Fitting a minibinder to an LprI-like domain

Oily side chains and polar groups make awkward neighbors on a binding site. Covering the first shields them from water, which is favorable, while covering the second can be costly unless a new hydrogen bond replaces the water they lose. A binder has to handle both on the target here, a lysozyme inhibitor LprI-like N-terminal domain-containing protein from Xenorhabdus szentirmaii.

The target sequence: MGFQEACALISIIVIKFIYVPQKKLSESDMILNNEYKELISNINCEYKGDEKLRKEYIHKLKLAQRAWISFRDKNCDVKAFQIESQSQTYETLINDCKNKMTLARIEEIKELK

The starting binder, with 63 residues and three helices: MPESFEELTPSQRRVYYAALRIGFPDLTDDQAEAVLRLYFRSIAGEEPTEDDAEALRILRRYQ

In silico complex, binder last:
Amino acid sequence: MGFQEACALISIIVIKFIYVPQKKLSESDMILNNEYKELISNINCEYKGDEKLRKEYIHKLKLAQRAWISFRDKNCDVKAFQIESQSQTYETLINDCKNKMTLARIEEIKELK
Amino acid sequence: MPESFEELTPSQRRVYYAALRIGFPDLTDDQAEAVLRLYFRSIAGEEPTEDDAEALRILRRYQ
């Protein structure tokens, strides 16, 4: 086994283990933010003629989204609990957990549109 | 923080296997162990040994 081949093979671990989960979460976070902003925009437009109802809907939605973000973060902390928080493995578990929950939330937000 | 595979408890090994399977979903426990041993050697700045042959064989599947 040549030195360059071994280096290339070992780098696959870093790519699959660290980079891919980071990238997936970044992408799903971006999609969720866009879907959420679009939902807010739709509500503002659709409820233009009823200020009280529009404000109430947006208020409840914001509270729900804040609660969901807090739940996501805490739930994923539990899944990664047994691994040292300063390790790359901890970050991978966190990122994978958050990505899966975020993909599910994207679908929930789409259903409200 | 563990500096080698041998410092992991059985519970921690299961968590490391699960994390590794995020990127390498089809590994048996023995294969995951082989890849993890190579990973710990790499983060310690050490070169692969003869004991890492199986890990390197597995990684070739993903080139």

Every structure and binding outcome here is a prediction from a modeled interface, not a measurement. In each round, a script mutates the best binder so far, the incumbent, and the variant is compared with it. The starting design is the first incumbent, and it has no reliably modeled position on the target.

What happens with P48L+L56M? Predicted binding stays about the same, so the starting design remains the incumbent. The mutations replace a loop proline with leucine and give helix 3 a more flexible hydrophobic side chain. The binder is not reliably placed before or after, which leaves no contacts to interpret.

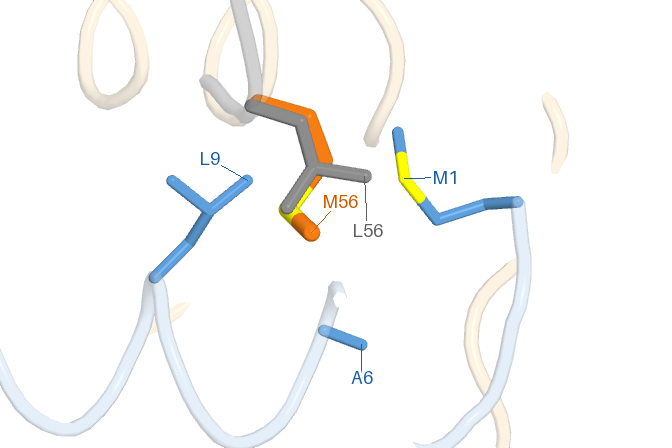
L56M near target M1, A6 and L9, with the old side chain in gray, the new one in orange and target residues in blue. Each close-up shows one of several predicted models, with close polar atoms joined by dashes; the text goes by what most predictions agree on, which may be fewer bonds.

What does I43Q do? It leaves predicted binding essentially unchanged and is not kept. Glutamine puts an amide on helix 2 that can donate and accept hydrogen bonds, but the binder's position is still too uncertain to assign it a partner.

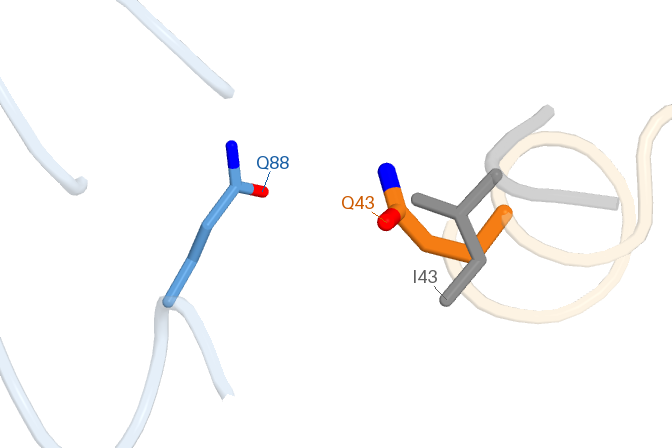
I43Q shown with target Q88.

How about Q12E+L56I? The pair makes little difference to predicted binding and is set aside. Helix 1 gains a negative charge, and a leucine in helix 3 becomes its isomer, isoleucine. Neither change settles where the binder sits.

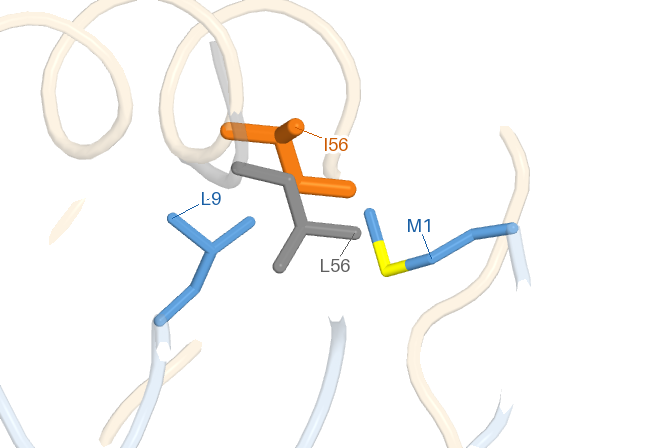
L56I alongside target M1 and L9.

What is the effect of Y39P? It is predicted to weaken binding, and the incumbent stays. Neither design docks convincingly, so contacts cannot explain the drop. Proline lacks the backbone NH that helical hydrogen bonding uses, and it may disturb helix 2.

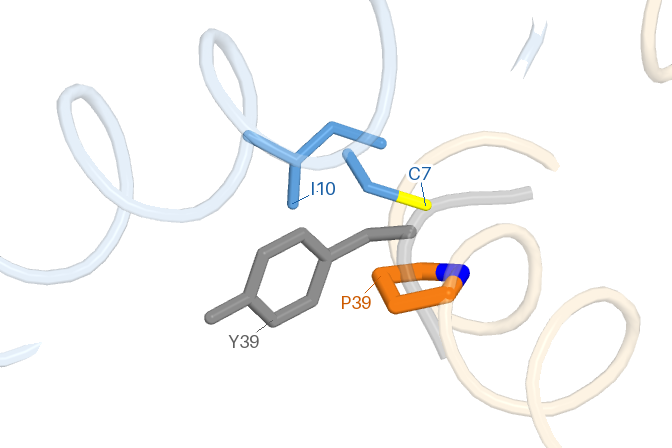
Y39P with target C7 and I10, the old binder overlaid on the new pose.

How does A19F fare? Predicted binding weakens, so alanine is retained. A large aromatic ring replaces a methyl group on helix 1. Crowding is a possible cause, although without a dependable complex that is only a guess.

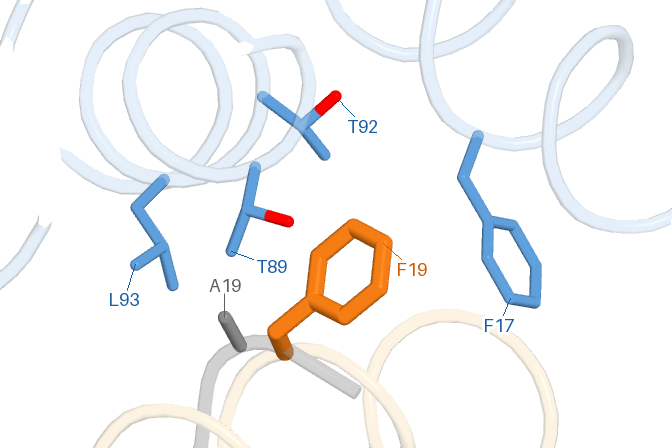
A19F among target F17, T89, T92 and L93.

What comes of Y39N+I43Q? The combination is predicted to strengthen binding and becomes the incumbent. The binder now takes up a defined position, with both new amides on helix 2 hydrogen bonding to target Q88. Binder N39 also rests against target I13, while binder Q43 lies along Q88.

Since I43Q alone changed little, the gain appears to need Y39N, either by itself or in partnership. A compact amide may suit this spot because it can sit beside a hydrophobic residue while satisfying a polar one.

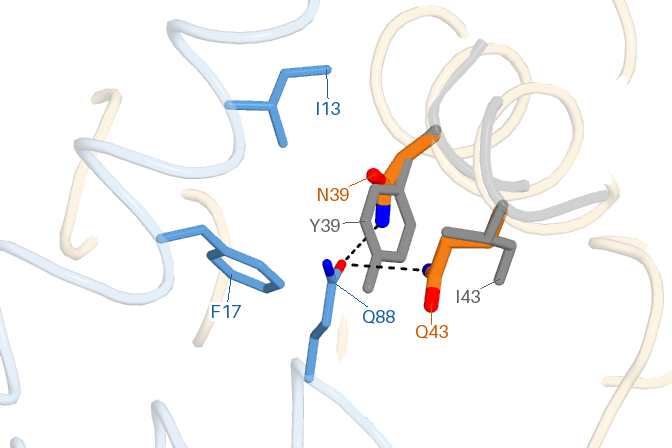
Y39N+I43Q with target I13, F17 and Q88.

What about A19E? This mutation is predicted to weaken binding sharply and is discarded. In the incumbent, A19 on helix 1 nestles against target F17 and L93, and with glutamate the binder loses its defined position. A charged group is probably costly to bury against those nonpolar residues. Together with the phenylalanine result, this suggests a spot with limited room.

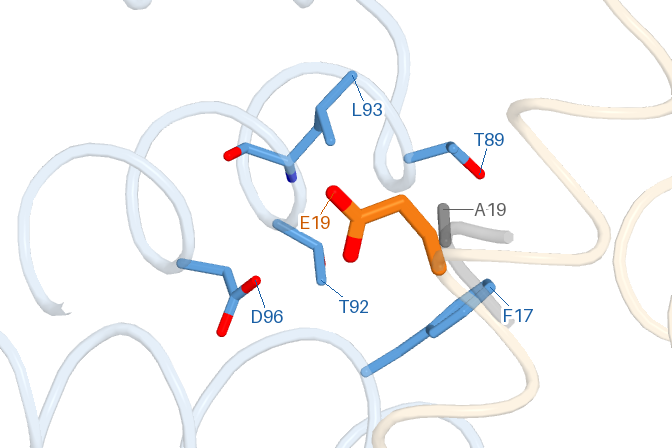
A19E surrounded by target F17, T89, T92, L93 and D96.

What does L59A change? It weakens predicted binding, so leucine stays. From helix 3, binder L59 reaches target L9 and I13, whereas the alanine variant cannot be placed with confidence. A methyl group is likely too short to cover this hydrophobic stretch of target helix.

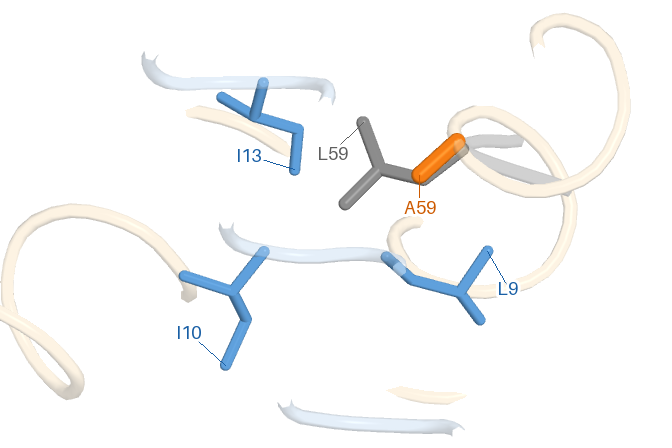
L59A facing target L9, I10 and I13.

Does L38I make a difference? Predicted binding hardly moves, and the incumbent holds. Either side chain on helix 2 touches target I10. Elsewhere, binder L56 picks up target A6 and binder Q63 picks up target I12, while binder P48 loses target I10. The position seems to accept either hydrophobic shape, and the shuffled contacts bring no net benefit.

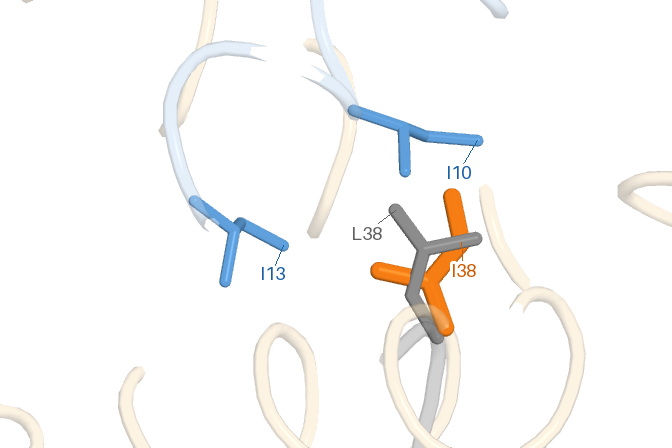
L38I beside target I10 and I13.

What follows from Y16H? It is predicted to strengthen binding greatly, making this variant the incumbent. Tyrosine on helix 1 already lay against target I83 and T89. Histidine preserves those contacts and adds a hydrogen bond to T89, and binder I22 now meets target T92 as well. The smaller ring seems to put a nitrogen where the threonine can use it, while still offering a flat surface to the isoleucine.

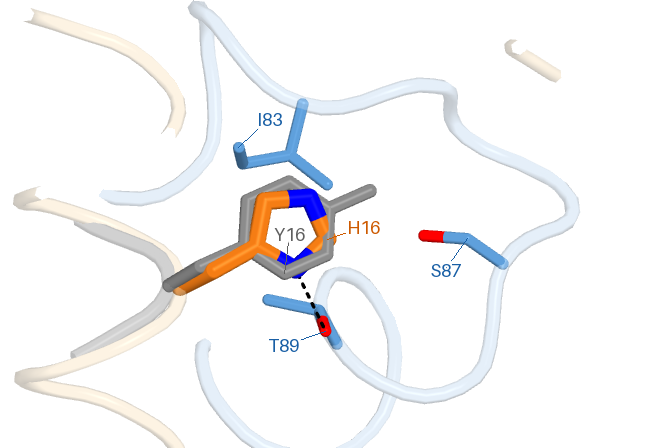
Y16H with target I83, S87 and T89.

How does S11A+H16Y turn out? Predicted binding falls steeply, and neither mutation is kept. Both lie on helix 1. Binder S11 was hydrogen bonded to target Q82, which alanine only grazes. The restored tyrosine still touches target I83 and T89 but lacks the hydrogen bond to T89. Undoing Y16H could account for much of the loss, so the serine's own worth remains unclear.

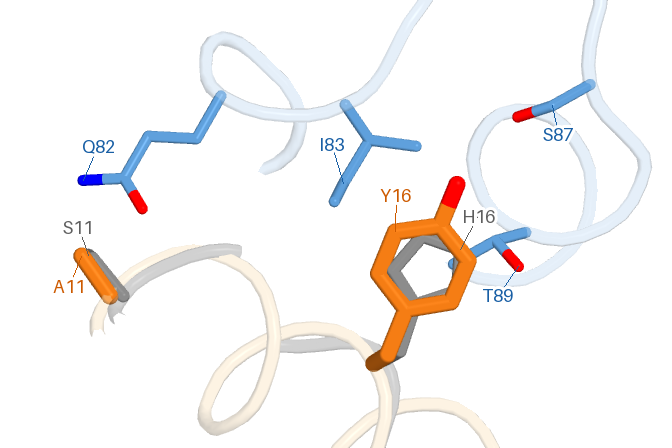
S11A+H16Y near target Q82, I83, S87 and T89.

What happens under H16F+L56Q? The pair is predicted to weaken binding severely and is dropped. Binder H16 had its contacts with target I83 and T89, and binder L56 lay against target M1 and L9, but the variant has no dependable placement. Phenylalanine cannot reproduce histidine's hydrogen bond, and glutamine brings a polar group to an oily patch. Either or both could be responsible.

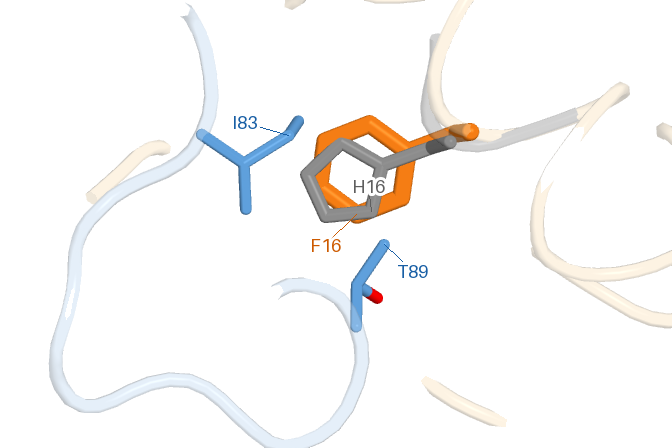
H16F next to target I83 and T89.

What is the result of L20M? Predicted binding strengthens, and the methionine variant takes over as incumbent. This helix 1 position touches target F17 before and after, so the contacts do not explain the gain. Methionine's flexible, sulfur-containing chain may simply fit the aromatic ring more closely.

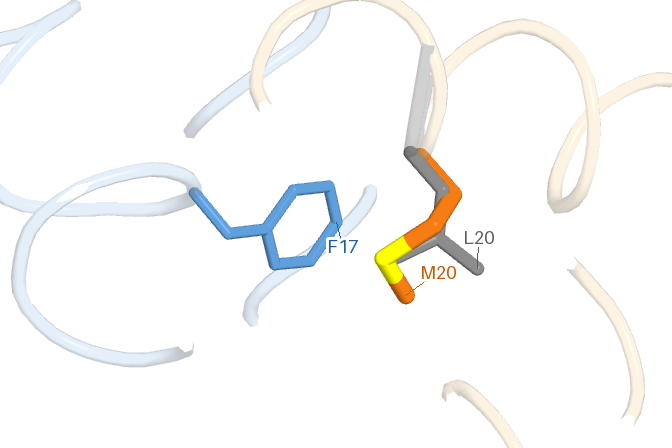
L20M against target F17.

Where does E3R+L59K lead? To much weaker predicted binding, so the incumbent is unchanged. Binder E3, in the N-terminal loop, only brushed target E84, while binder L59 covered target L9, I12 and I13. After the mutations, the binder's position is uncertain. A lysine charge on that hydrophobic surface is the likelier culprit, given the cost of L59A, but the arginine's effect is not separated out.

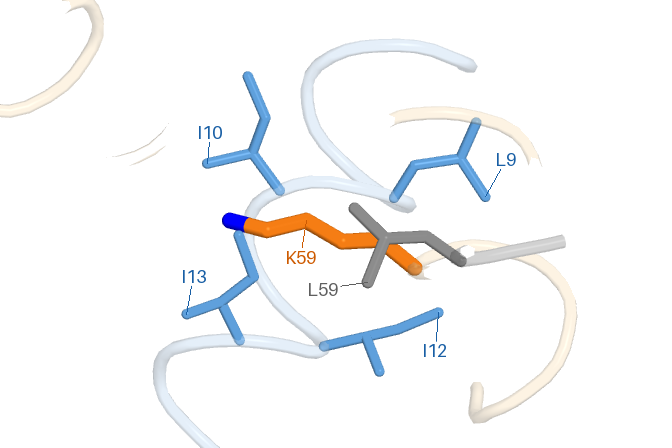
L59K with target L9, I10, I12 and I13, the variant overlaid on the earlier design's pose.

What does M1S+L56F do? It is predicted to strengthen binding, and both mutations enter the incumbent. The binder's N-terminal methionine had no consistent target contact, and serine only skims target E84. On helix 3, phenylalanine keeps leucine's contacts with target M1 and L9 and extends to A6 and I10. Broader hydrophobic coverage is a plausible source of the gain, although neither mutation is tested alone.

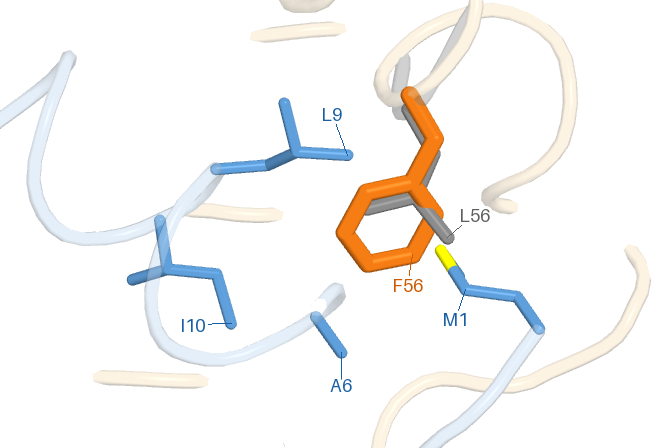
L56F with target M1, A6, L9 and I10.

How does A19G compare? Predicted binding is about level, and alanine stays. Where alanine sat against target F17 and L93, glycine makes only glancing contact with those residues and with target T89 and T92. Losing the methyl group costs little, whereas phenylalanine and glutamate both did harm. Smallness therefore seems to matter more here than the contact alanine makes.

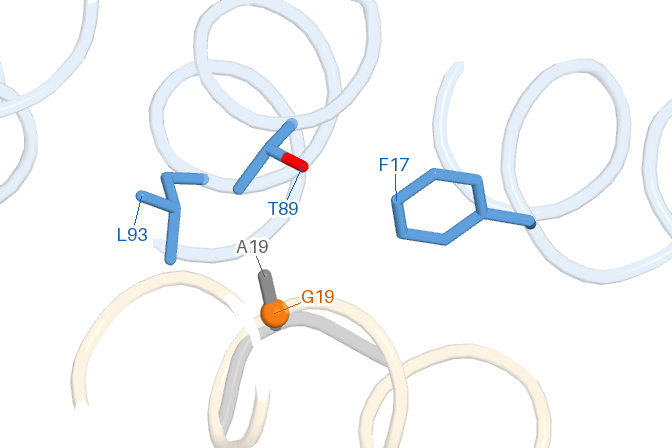
A19G near target F17, T89 and L93.

And L38T+L59E? Predicted binding drops heavily, and the variant is rejected. Binder L38 had covered target I10, and binder L59 had covered target L9, I12 and I13. With a small polar residue and an acid in their places, no reliable complex emerges. Removing hydrophobic cover probably explains this, though the blame cannot be divided between the mutations.

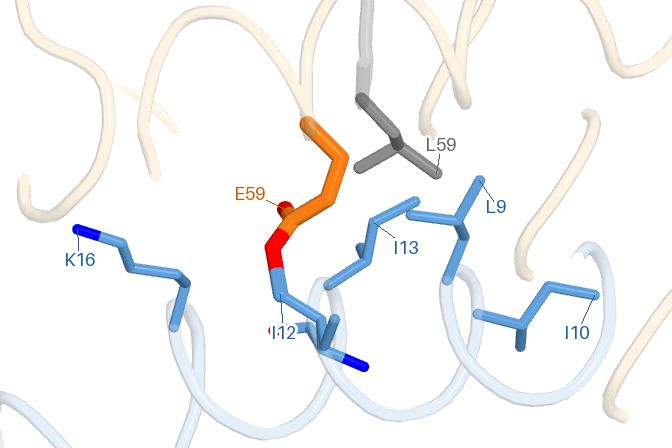
L59E among target L9, I10, I12, I13 and K16.

What is the outcome of P48N+F56D? The pair is predicted to weaken binding substantially, leaving the incumbent in place. In the binder's loop, proline's faint contact with target I10 gives way to asparagine against target M1. Aspartate at binder position 56 still touches target M1 and L9 but no longer reaches A6 or I10.

The surroundings shift too. Binder L38 moves from target I10 to L9, binder S42 meets target I10, and binder R60 and Q63 lose their contacts with target L9. A short, charged side chain looks poorly suited to this oily patch, though P48N may contribute.

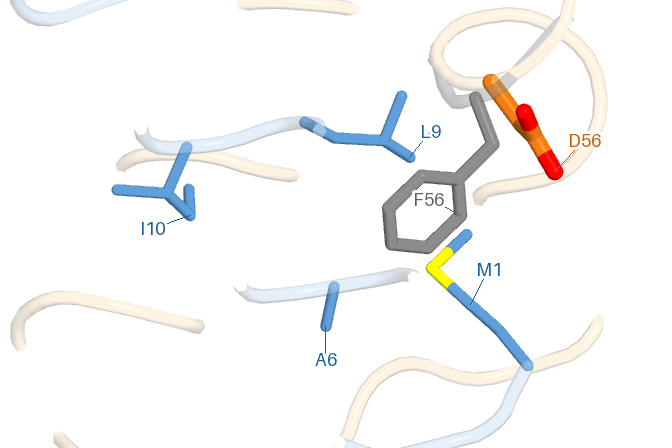
F56D with target M1, A6, L9 and I10.

What does Q43I do? It leaves predicted binding about where it was, so glutamine remains. Isoleucine still lies against target Q88 but cannot hydrogen bond to it. That bond from binder Q43 thus appears dispensable, which supports Y39N as the more important half of the earlier pair.

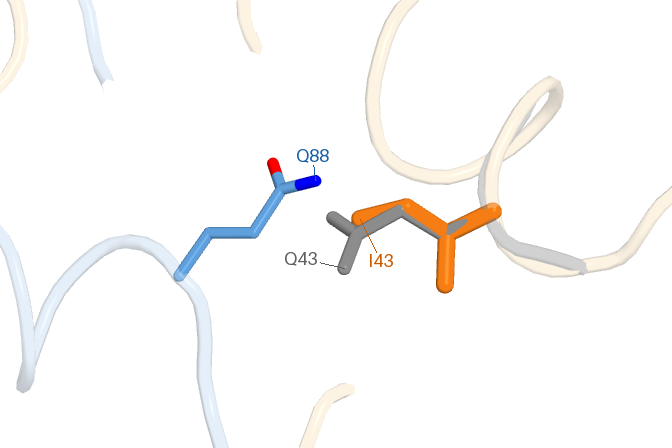
Q43I beside target Q88.

The best design overall is the incumbent carrying M1S+Y16H+L20M+Y39N+I43Q+L56F. It is predicted to bind far more strongly than the starting design, with a confidently modeled interface.

Its sequence: SPESFEELTPSQRRVHYAAMRIGFPDLTDDQAEAVLRLNFRSQAGEEPTEDDAEAFRILRRYQ

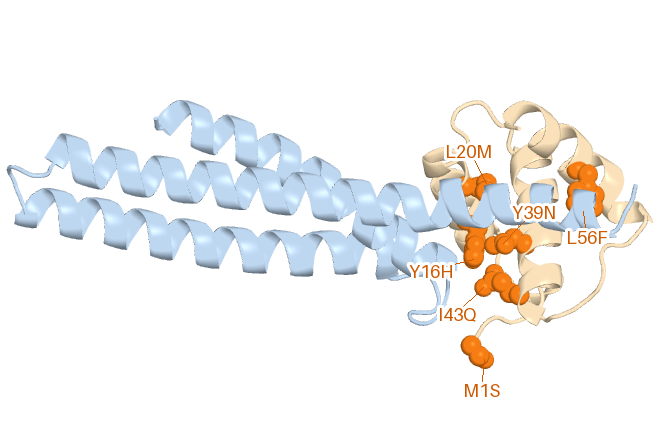
The final complex, with the target in pale blue, the binder in pale orange and side chains that differ from the start as orange spheres.

The predictions favor broad hydrophobic cover over the target's N-terminal region. Binder F56 spans target M1, A6, L9 and I10, and binder L59 covers L9, I12 and I13. Leucine or isoleucine serves at binder position 38, against target I10. Binder F24, V35, Y62 and Q63 extend this surface, and binder R60 forms a salt bridge with target E5, although none of those is tested by mutation.

Around target F17 and L93, the predictions favor a small residue, alanine or glycine, at binder position 19, with methionine at 20 against F17. The preferred polar groups have specific partners: binder H16 bonds to target T89 while touching I83, and binder N39 bonds to target Q88 while touching I13. Binder S11 and Q12 also hydrogen bond to target Q82, the latter through the target's backbone, but their individual value is unresolved. Binder position 43 accepts glutamine or isoleucine.

The changes to avoid in the binder are bulk or negative charge at 19, proline at 39, a ring at 16 that gives up the hydrogen bond to target T89, and trimming 59 to alanine. Polar or charged replacements at 38, 56 and 59 also look unfavorable in the predictions, though that evidence comes only from paired mutations.